# Designing a nanobody against an Enterococcus DUF2316 protein

The target is a DUF2316 domain-containing protein from an unclassified Enterococcus: MSLTPQEMQATRTSFQENITLLNQSFEEIAQALNTSAAYVQAVANLDAVHIEDPWILKNYLEGQLQHSGKKPIPFTALKGDFHQYWFLDSQRIESGKLERSN

The starting nanobody, numbered sequentially along its chain: QVQLQESGGGLVQAGGSLRLSCAASGRTGSIYVMGWFRQAPGKEREFVAAIAWRSGNTKYVDSVKGRFTISRDNSKNTVYLEMNSLKPEDTAVYYCGASNGFGFGNLDPDDFDYWGQGTQVTVSS

The predicted pose of the binder on its target:
Amino acid sequence: MSLTPQEMQATRTSFQENITLLNQSFEEIAQALNTSAAYVQAVANLDAVHIEDPWILKNYLEGQLQHSGKKPIPFTALKGDFHQYWFLDSQRIESGKLERSN
Amino acid sequence: QVQLQESGGGLVQAGGSLRLSCAASGRTGSIYVMGWFRQAPGKEREFVAAIAWRSGNTKYVDSVKGRFTISRDNSKNTVYLEMNSLKPEDTAVYYCGASNGFGFGNLDPDDFDYWGQGTQVTVSS
Repeated sequence: MSLTPQEMQATRTSFQENITLLNQSFEEIAQALNTSAAYVQAVANLDAVHIEDPWILKNYLEGQLQHSGKKPIPFTALKGDFHQYWFLDSQRIESGKLERSN
Repeated sequence: QVQLQESGGGLVQAGGSLRLSCAASGRTGSIYVMGWFRQAPGKEREFVAAIAWRSGNTKYVDSVKGRFTISRDNSKNTVYLEMNSLKPEDTAVYYCGASNGFGFGNLDPDDFDYWGQGTQVTVSS
């Protein structure tokens, strides 16, 4: 089932909240993920080129927050083991890198 | 905002082959999954096959595995369904569907946001 408009907005909000909690700029996140600040913003708004890319951003934010001793704000739609979803390329998600948006 | 156009349907004898095409146009940049559903008279629309647009990962209903192949040509925004070893029970209207949302669940008609008008496939015995 596609995400409802409410689920999509909740996911965008969770990205915003976790980015704020981490206290990194989009430029810092982009450097860590090998992409542009504009593309990080697009991924956080669920306007990604690859359906895997919100999972990459989620994993980065959660990992960074945990290493900082902060508790990540949970995602309600991006949950479960991404290896279990047939349409996701788990190797891309495991790479932990976004590609540049061209 | 996305338009889907199926082609390639027709009448074929059992054991024969058909190739369906579905061309997408409009704002196709955020399409993540395309697929095929079919509906026989008096039945609900049922999943046939789907392909994840970027990765190329595929999914099939059990009844068509080994007989049908879904593929894509990203440069043409087109999905194909190669149907071999056709049986009378494959007779249906075949619909192309596309999803531009983050569907993290089932291969259900409700997971697809855009639909074509359908193309008839009739398999005679």

Every structure and every effect on binding here is a computed prediction, not a measurement.

## Ile51→Arg, Ser55→Ala

Q: In the binder's CDR2 loop, Ile51 grazes target Trp86, and Ser55 grazes Glu52, Phe87 and Asp89. Do these mutations undermine the starting design's predicted binding?

A: Yes, severely. No reliable pose emerges to show why, and the starting sequence remains the best design so far.

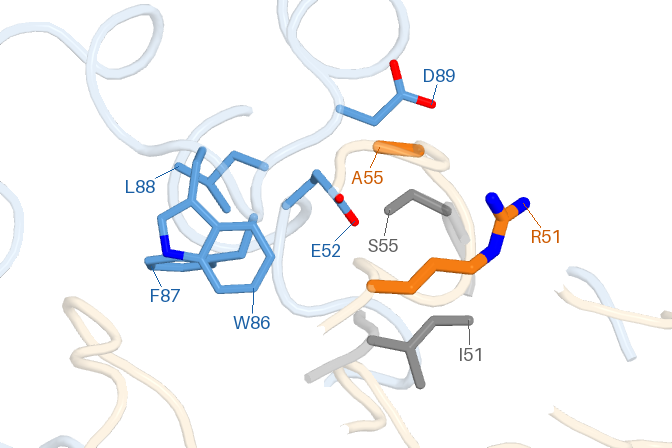
Ile51→Arg and Ser55→Ala, with old side chains gray, new ones orange, and target residues, including Glu52, Trp86 and Phe87, blue. Each close-up shows one of several predicted models, with close polar atoms joined by dashes; the text goes by what most predictions agree on, which may be fewer bonds.

## Tyr32→Arg, Lys59→Arg, Phe104→Tyr

Q: Binder Tyr32 contacts target Ala48, His50 and Ile51, Lys59 rests on Trp86, and Phe104 nestles among Leu3, Trp55, Leu78, Tyr85 and Phe87. What is the predicted consequence for binding?

A: Decline. The pose is uncertain, and no single mutation can be blamed.

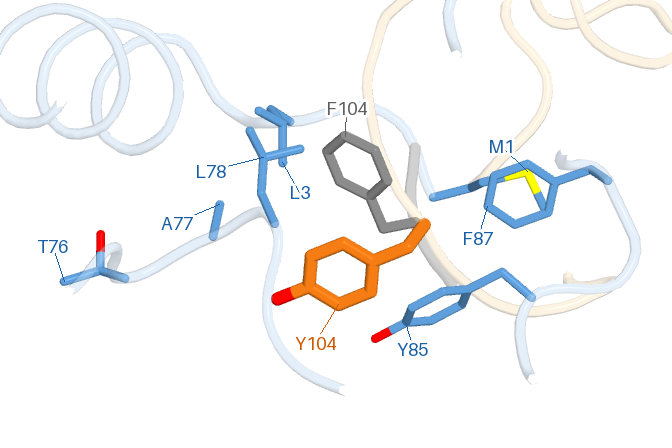
Phe104→Tyr beside target Leu3, Leu78, Tyr85 and Phe87.

## Asn57→Val, Phe104→Tyr, Gly105→Glu

Q: Binder Asn57 hydrogen-bonds to the target backbone at Trp86 and Leu88, Phe104 occupies its hydrophobic patch, and Gly105 skims Met1 and Phe87. Is this variant predicted to bind better?

A: No, far worse, with no dependable pose. Valine cannot make asparagine's side-chain hydrogen bonds, which may contribute.

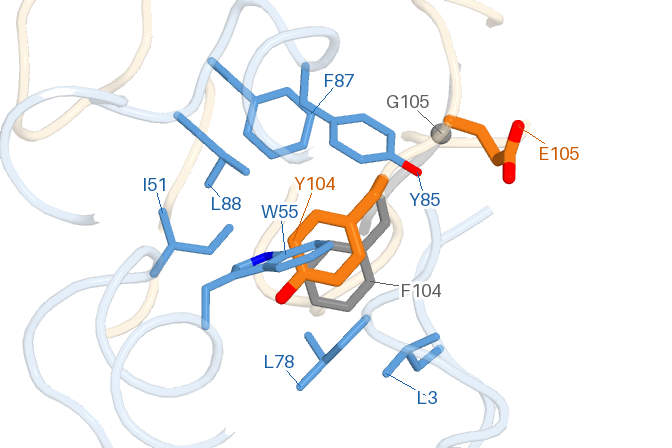
Phe104→Tyr and Gly105→Glu near target Trp55, Tyr85 and Phe87.

## Gly101→Ser, Phe102→Met, Phe104→Gly

Q: In the binder's CDR3, Gly101 brushes target Ser2 and Ile51, Phe102 lies against Leu3, Leu46, Ile51 and Pro54, and Phe104 fills the neighbouring patch. Does replacing them undermine modelled binding?

A: Yes, it does. The binder's placement is unclear, but losing two aromatic rings plausibly costs hydrophobic contact.

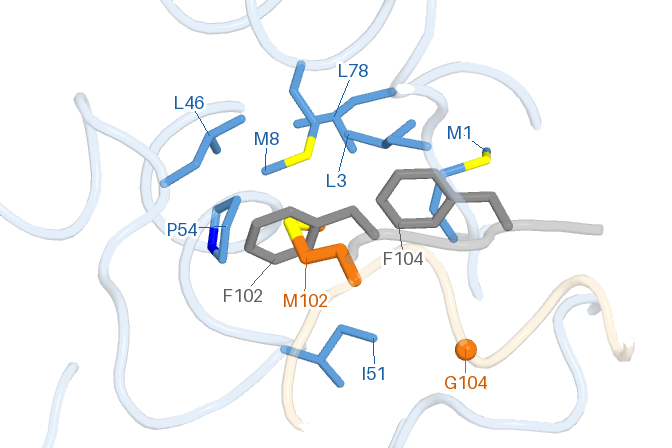
Phe102→Met and Phe104→Gly among target Leu3, Leu46, Ile51 and Pro54.

## Ser55→Arg, Phe104→Tyr, Gly105→Leu

Q: Binder Ser55 and Gly105 lightly touch target Phe87, while Phe104 presses against it. Which word describes the expected effect on binding?

A: Decline, without a trustworthy pose. Tyr104 is a recurring suspect, perhaps because its hydroxyl suits the hydrophobic patch poorly, but it is not tested alone.

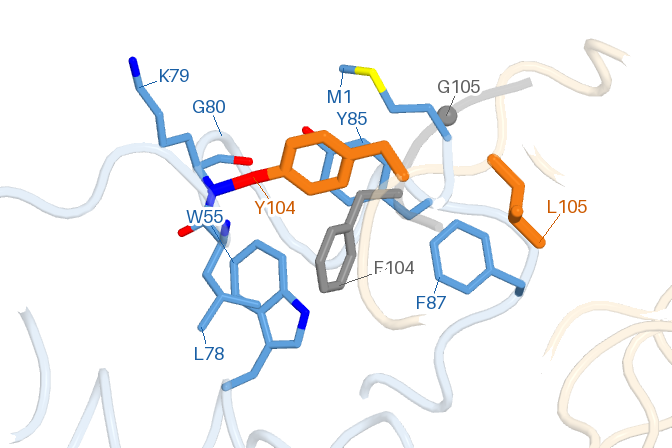
Phe104→Tyr and Gly105→Leu near target Leu78, Tyr85 and Phe87.

## Gly103→Phe

Q: Binder Gly103 makes only glancing contact with target Met1, Ser2, Leu3 and Phe87. Is binding predicted to be better with phenylalanine?

A: Yes, far better, and this becomes the best design so far. The new ring meets target Met1, Tyr85 and Phe87, probably covering hydrophobic surface that glycine leaves open. Its neighbours adjust: binder Phe104 gains target Ile51 and Trp86, including a backbone hydrogen bond to Trp86, while binder Ser99 and Phe102 lose their bonds to Ser2 and Leu3.

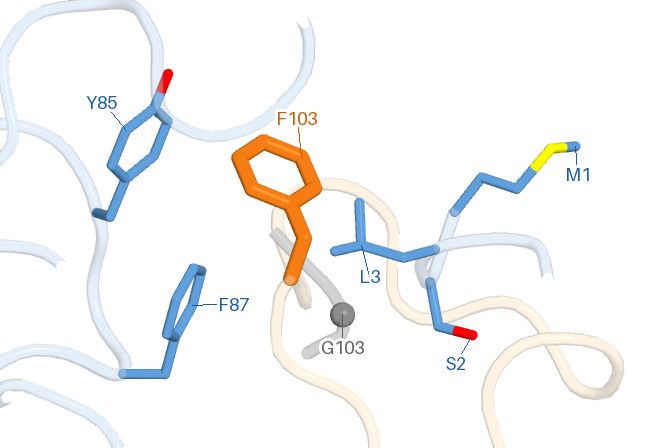
Gly103→Phe with target Met1, Tyr85 and Phe87.

## Arg54→Val, Asp111→Thr

Q: Binder Arg54 lies against target Val49 and His50, bonding to Val49's backbone, and Asp111 bonds to the backbone of Met1 and Ser2. Do the mutations undermine the predicted interface?

A: Yes, badly. No pose is convincing, though disrupting polar contacts at two sites is a plausible cause.

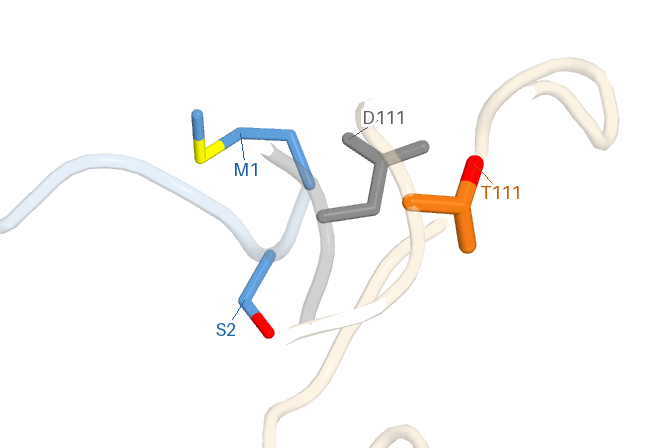
Asp111→Thr beside target Met1 and Ser2.

## Tyr32→Lys, Ser55→Asn

Q: Binder Tyr32, in CDR1, bonds to target Ala48's backbone and touches Ile51, while Ser55 scarcely reaches Glu52 and Asp89. What happens to computed binding?

A: Improvement, and both mutations are carried forward. Lys32 keeps tyrosine's contacts. Asn55 hydrogen-bonds to target Glu52 and Phe87's backbone and rests against Asp89. Its longer polar side chain may explain the gain, though neither mutation is isolated.

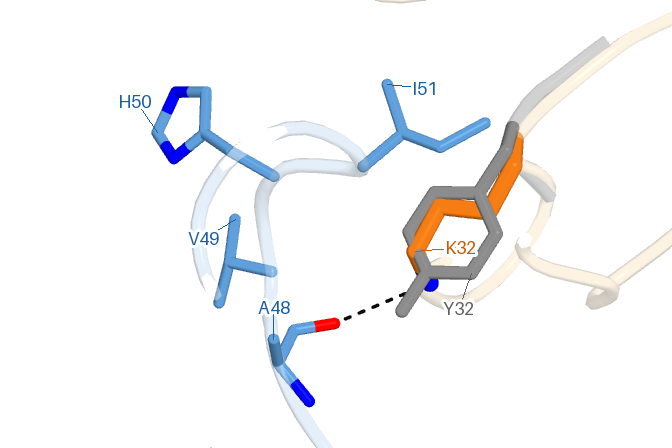
Tyr32→Lys beside target Ala48, His50 and Ile51.

## Asn57→Ser, Phe103→Gln

Q: Binder Asn57 bonds to the target backbone at Trp86 and Leu88, and Phe103 now touches Leu3, Tyr85 and Phe87. Should we expect better binding?

A: No, the prediction is worse. Ser57 still touches Trp86 but loses both bonds. Gln103 bonds to the backbone of target Ser2 and Leu78 but leaves Tyr85 and Phe87. The new bonds apparently cannot repay the losses.

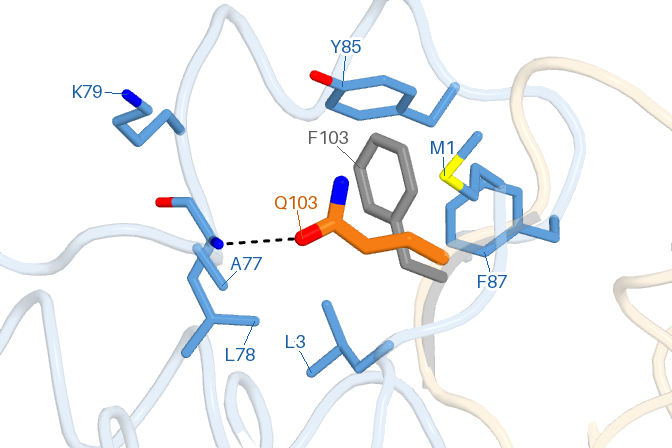
Phe103→Gln among target Leu3, Leu78, Tyr85 and Phe87.

## Leu107→Pro

Q: Binder Leu107 leans on target Trp86. Does proline undermine what the best design so far does well?

A: No, predicted binding keeps pace, though the variant is not adopted. Proline also touches Trp86, suggesting that either nonpolar side chain serves.

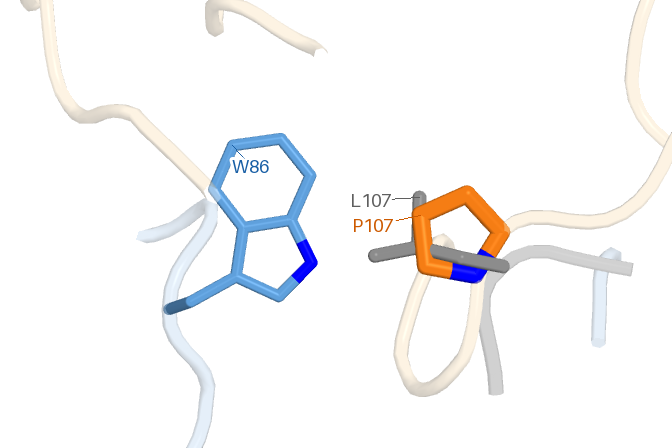
Leu107→Pro against target Trp86.

## Ile51→Leu, Asn106→Phe, Asp111→Thr

Q: Binder Ile51 grazes target Trp86, Asn106 has no lasting contact, and Asp111 holds Met1 and Ser2. What is the modelled change in binding?

A: None, or nearly so, and nothing is kept. Leu51 remains peripheral, while Phe106's backbone and Thr111 both bond to Met1's backbone. These contacts bring no evident net benefit.

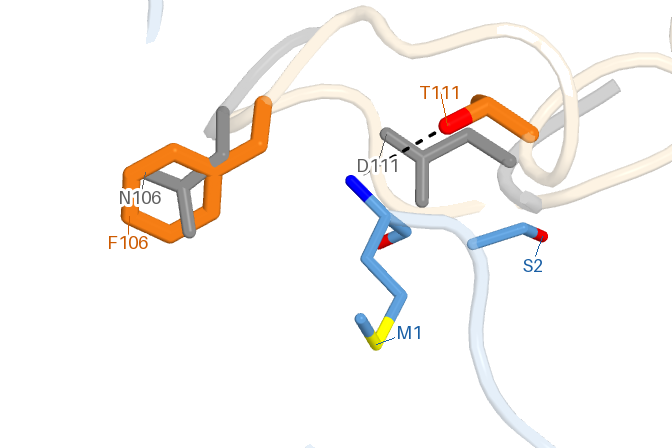
Asn106→Phe and Asp111→Thr near target Met1 and Ser2.

## Phe104→Asn

Q: Binder Phe104 sits against target Ile51, Trp86 and Phe87, its backbone bonded to Trp86. Is asparagine predicted to bind better?

A: No, worse. Asn104 touches only Met1, and binder Phe102 and Phe103 lose target Ala48 and Tyr85, respectively. A small polar residue probably anchors the loop poorly on this hydrophobic surface.

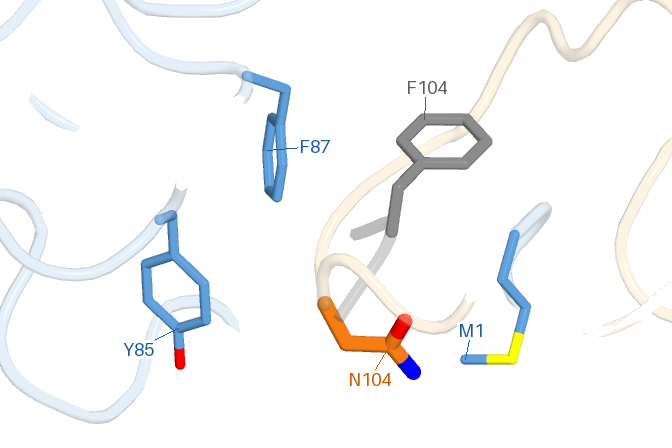
Phe104→Asn near target Met1, Tyr85 and Phe87, with the old binder laid onto the new pose.

## Phe104→Leu, Gly105→Ala

Q: Binder Phe104 covers target Ile51, Trp86 and Phe87, and Gly105 skims Phe87. Does this pair of mutations undermine expected binding?

A: No, it stays about level, and neither is retained. Leu104 preserves the backbone bond to Trp86 without the ring's packing. Ala105 reaches target Tyr85 and binder Phe103 gains Trp55, which may compensate.

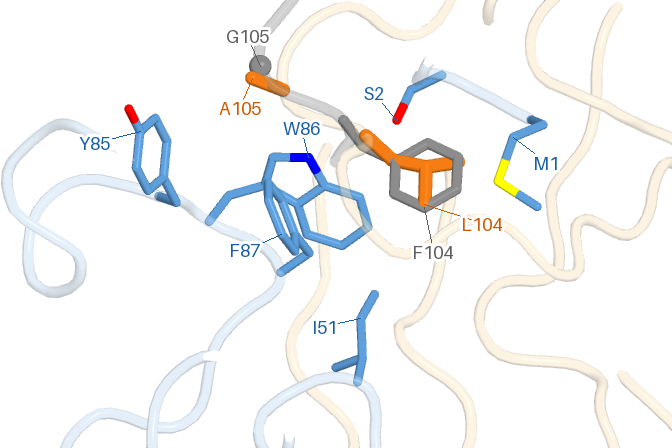
Phe104→Leu and Gly105→Ala with target Ile51, Tyr85, Trp86 and Phe87.

## Asn57→Asp, Gly101→Tyr

Q: Binder Asn57 bonds to the target backbone at Trp86 and Leu88, and Gly101 brushes Ser2 and Ile51. Which word sums up predicted binding?

A: Decline, and a steep one, with no reliable pose. Aspartate lacks asparagine's side-chain hydrogen-bond donor and tyrosine may crowd the loop, so either could be responsible.

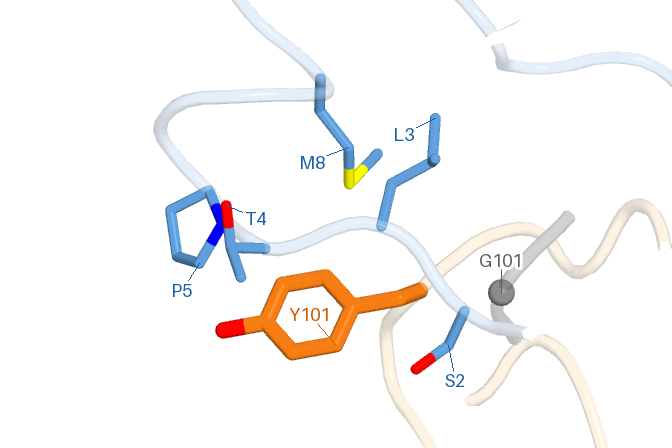
Gly101→Tyr beside target Ser2, Leu3 and Met8.

## Phe102→Tyr, Gly105→Val, Leu107→Pro

Q: Binder Phe102 contacts target Leu46, Ala48, Ile51 and Pro54, Gly105 skims Phe87, and Leu107 leans on Trp86. Is this variant computed to bind better?

A: Yes, better, and all three mutations are carried forward. Tyr102 adds contact with target Met8 and bonds to the backbone of Leu46 and Ala48, presumably through its hydroxyl. Val105 reaches Tyr85, and Pro107 keeps Trp86. Since proline alone changes little, the gain probably involves the other two.

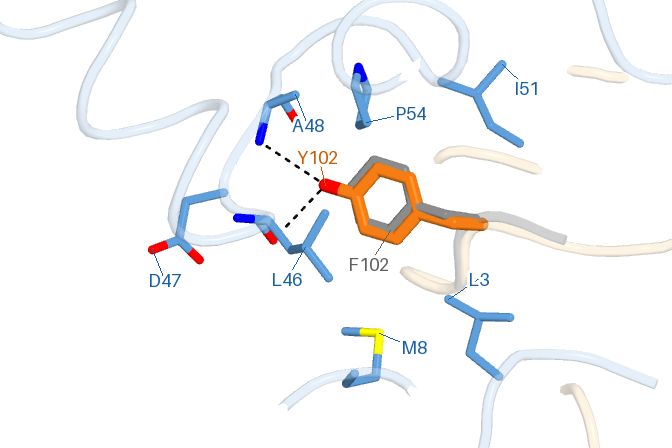
Phe102→Tyr among target Met8, Leu46, Ala48 and Pro54.

## Met34→Ile, Gly101→Lys, Phe104→Asn

Q: Binder Met34 has no consistent contact, Gly101 grazes target Ser2 and Ile51, and Phe104 covers Ile51, Trp86 and Phe87. Do these mutations undermine predicted binding?

A: Yes, greatly. Ile34 stays uninvolved, Lys101 meets Ser2, and Asn104 shifts toward target Leu3, Ala77 and Leu78. Binder Tyr102 loses its Leu46 bond and Phe103 loses Leu3 and Tyr85, suggesting a less favorable seating of CDR3.

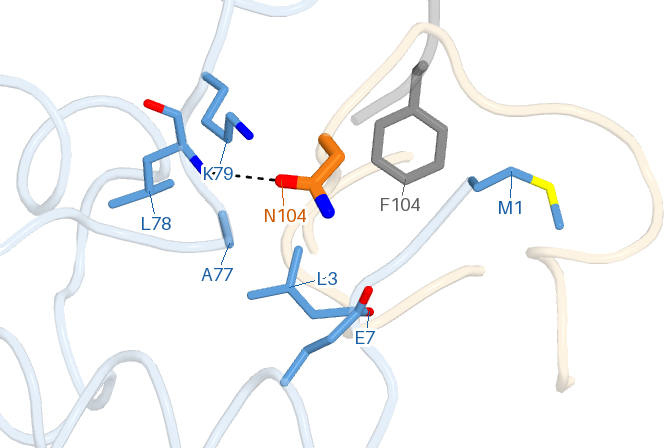
Phe104→Asn near target Leu3, Ala77 and Leu78, with the old binder overlaid on the new pose.

## Lys59→Val, Asp111→Gln

Q: Binder Lys59 rests on target Trp86, and Asp111 bonds to the backbone of Met1 and Ser2. How does modelled binding respond?

A: Decline. Val59 still touches Trp86, but Gln111 loses the Ser2 bond, and binder Phe103 no longer packs against Ser2. A looser hold on the target's N-terminus may be responsible.

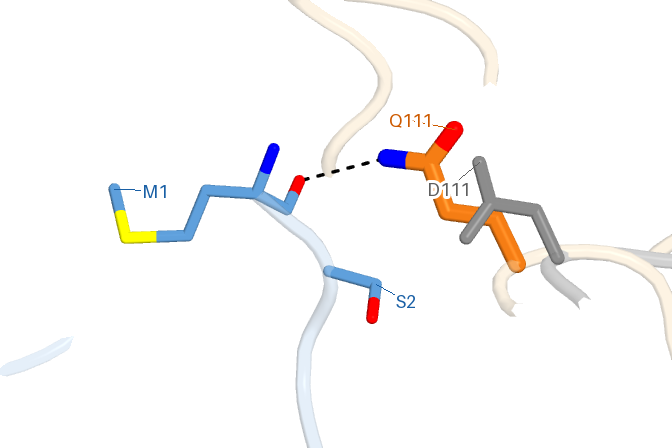
Asp111→Gln beside target Met1 and Ser2.

## Gly101→Asp

Q: Binder Gly101 only brushes target Ser2 and Ile51. Is binding expected to be better with aspartate?

A: No, far worse. Asp101 gains a hydrogen bond to Ser2, while binder Phe103 loses its packing there. These contacts hardly explain so large a drop, and the loop may need glycine's small size or flexibility.

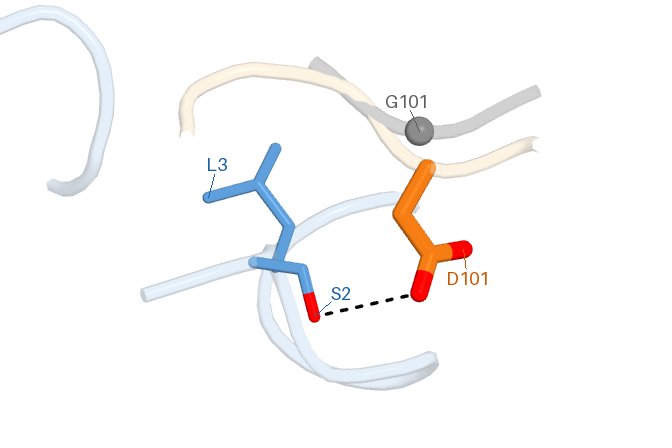
Gly101→Asp beside target Ser2 and Leu3.

## Lys59→Leu, Val105→Gly, Asp111→Pro

Q: Binder Lys59 touches target Trp86, Val105 touches Tyr85, and Asp111 bonds to Met1 and Ser2. Does changing them undermine predicted binding?

A: Yes, severely. Leu59 keeps Trp86, but Gly105 scarcely reaches Tyr85 and Pro111 loses both bonds. Binder Tyr102 also loses its Leu46 bond, and Phe103 leaves Leu3 and Tyr85. Despite new bonds elsewhere, CDR3 seems to have lost important supports.

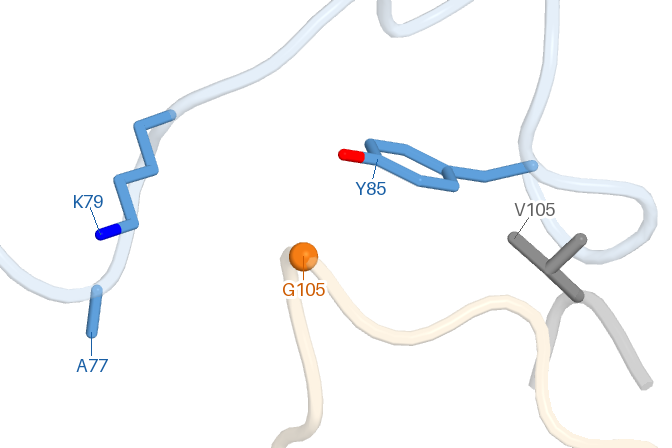
Val105→Gly near target Ala77, Lys79 and Tyr85, with the old binder superimposed on the new pose.

## What this target wants from a binder

The overall best design carries Tyr32→Lys, Ser55→Asn, Phe102→Tyr, Gly103→Phe, Gly105→Val and Leu107→Pro. It has a confidently modelled interface and is predicted to bind far better than the start.

Its sequence: QVQLQESGGGLVQAGGSLRLSCAASGRTGSIKVMGWFRQAPGKEREFVAAIAWRNGNTKYVDSVKGRFTISRDNSKNTVYLEMNSLKPEDTAVYYCGASNGYFFVNPDPDDFDYWGQGTQVTVSS

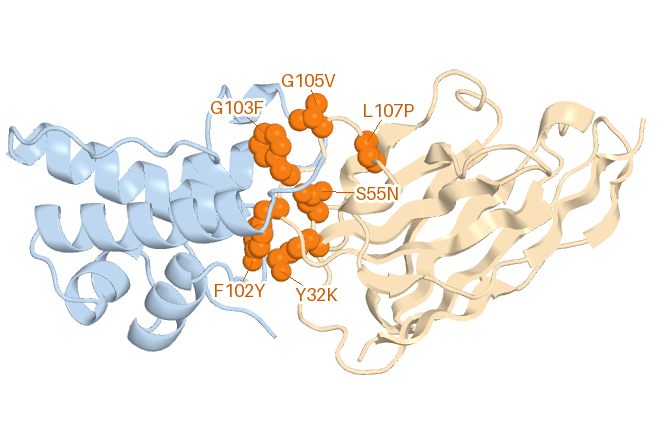
The final complex, with the target pale blue, the binder pale orange and the mutated side chains as orange spheres.

The predictions favor an aromatic stretch in the binder's CDR3. Phe103, the clearest single gain, covers target Leu3, Tyr85 and Phe87, and Phe104 covers Ile51, Trp86 and Phe87. Tyr102 combines ring packing with bonds to the target backbone. Nearby, nonpolar side chains suit binder position 105, against Tyr85, and 107, against Trp86.

Around this core, they favor polar side chains that reach the target's backbone: binder Lys32 or Tyr32 at Ala48, Asn55 at Phe87, Asn57 at Trp86 and Leu88, and Asp111 at Met1 and Ser2.

They disfavor aspartate at binder position 101 and asparagine at 104. Other replacements of Gly101, replacements of Asn57, and tyrosine at 104 also look risky, though that evidence comes only from combined mutations. An added hydrogen bond is no assurance of better predicted binding when the aromatic packing suffers.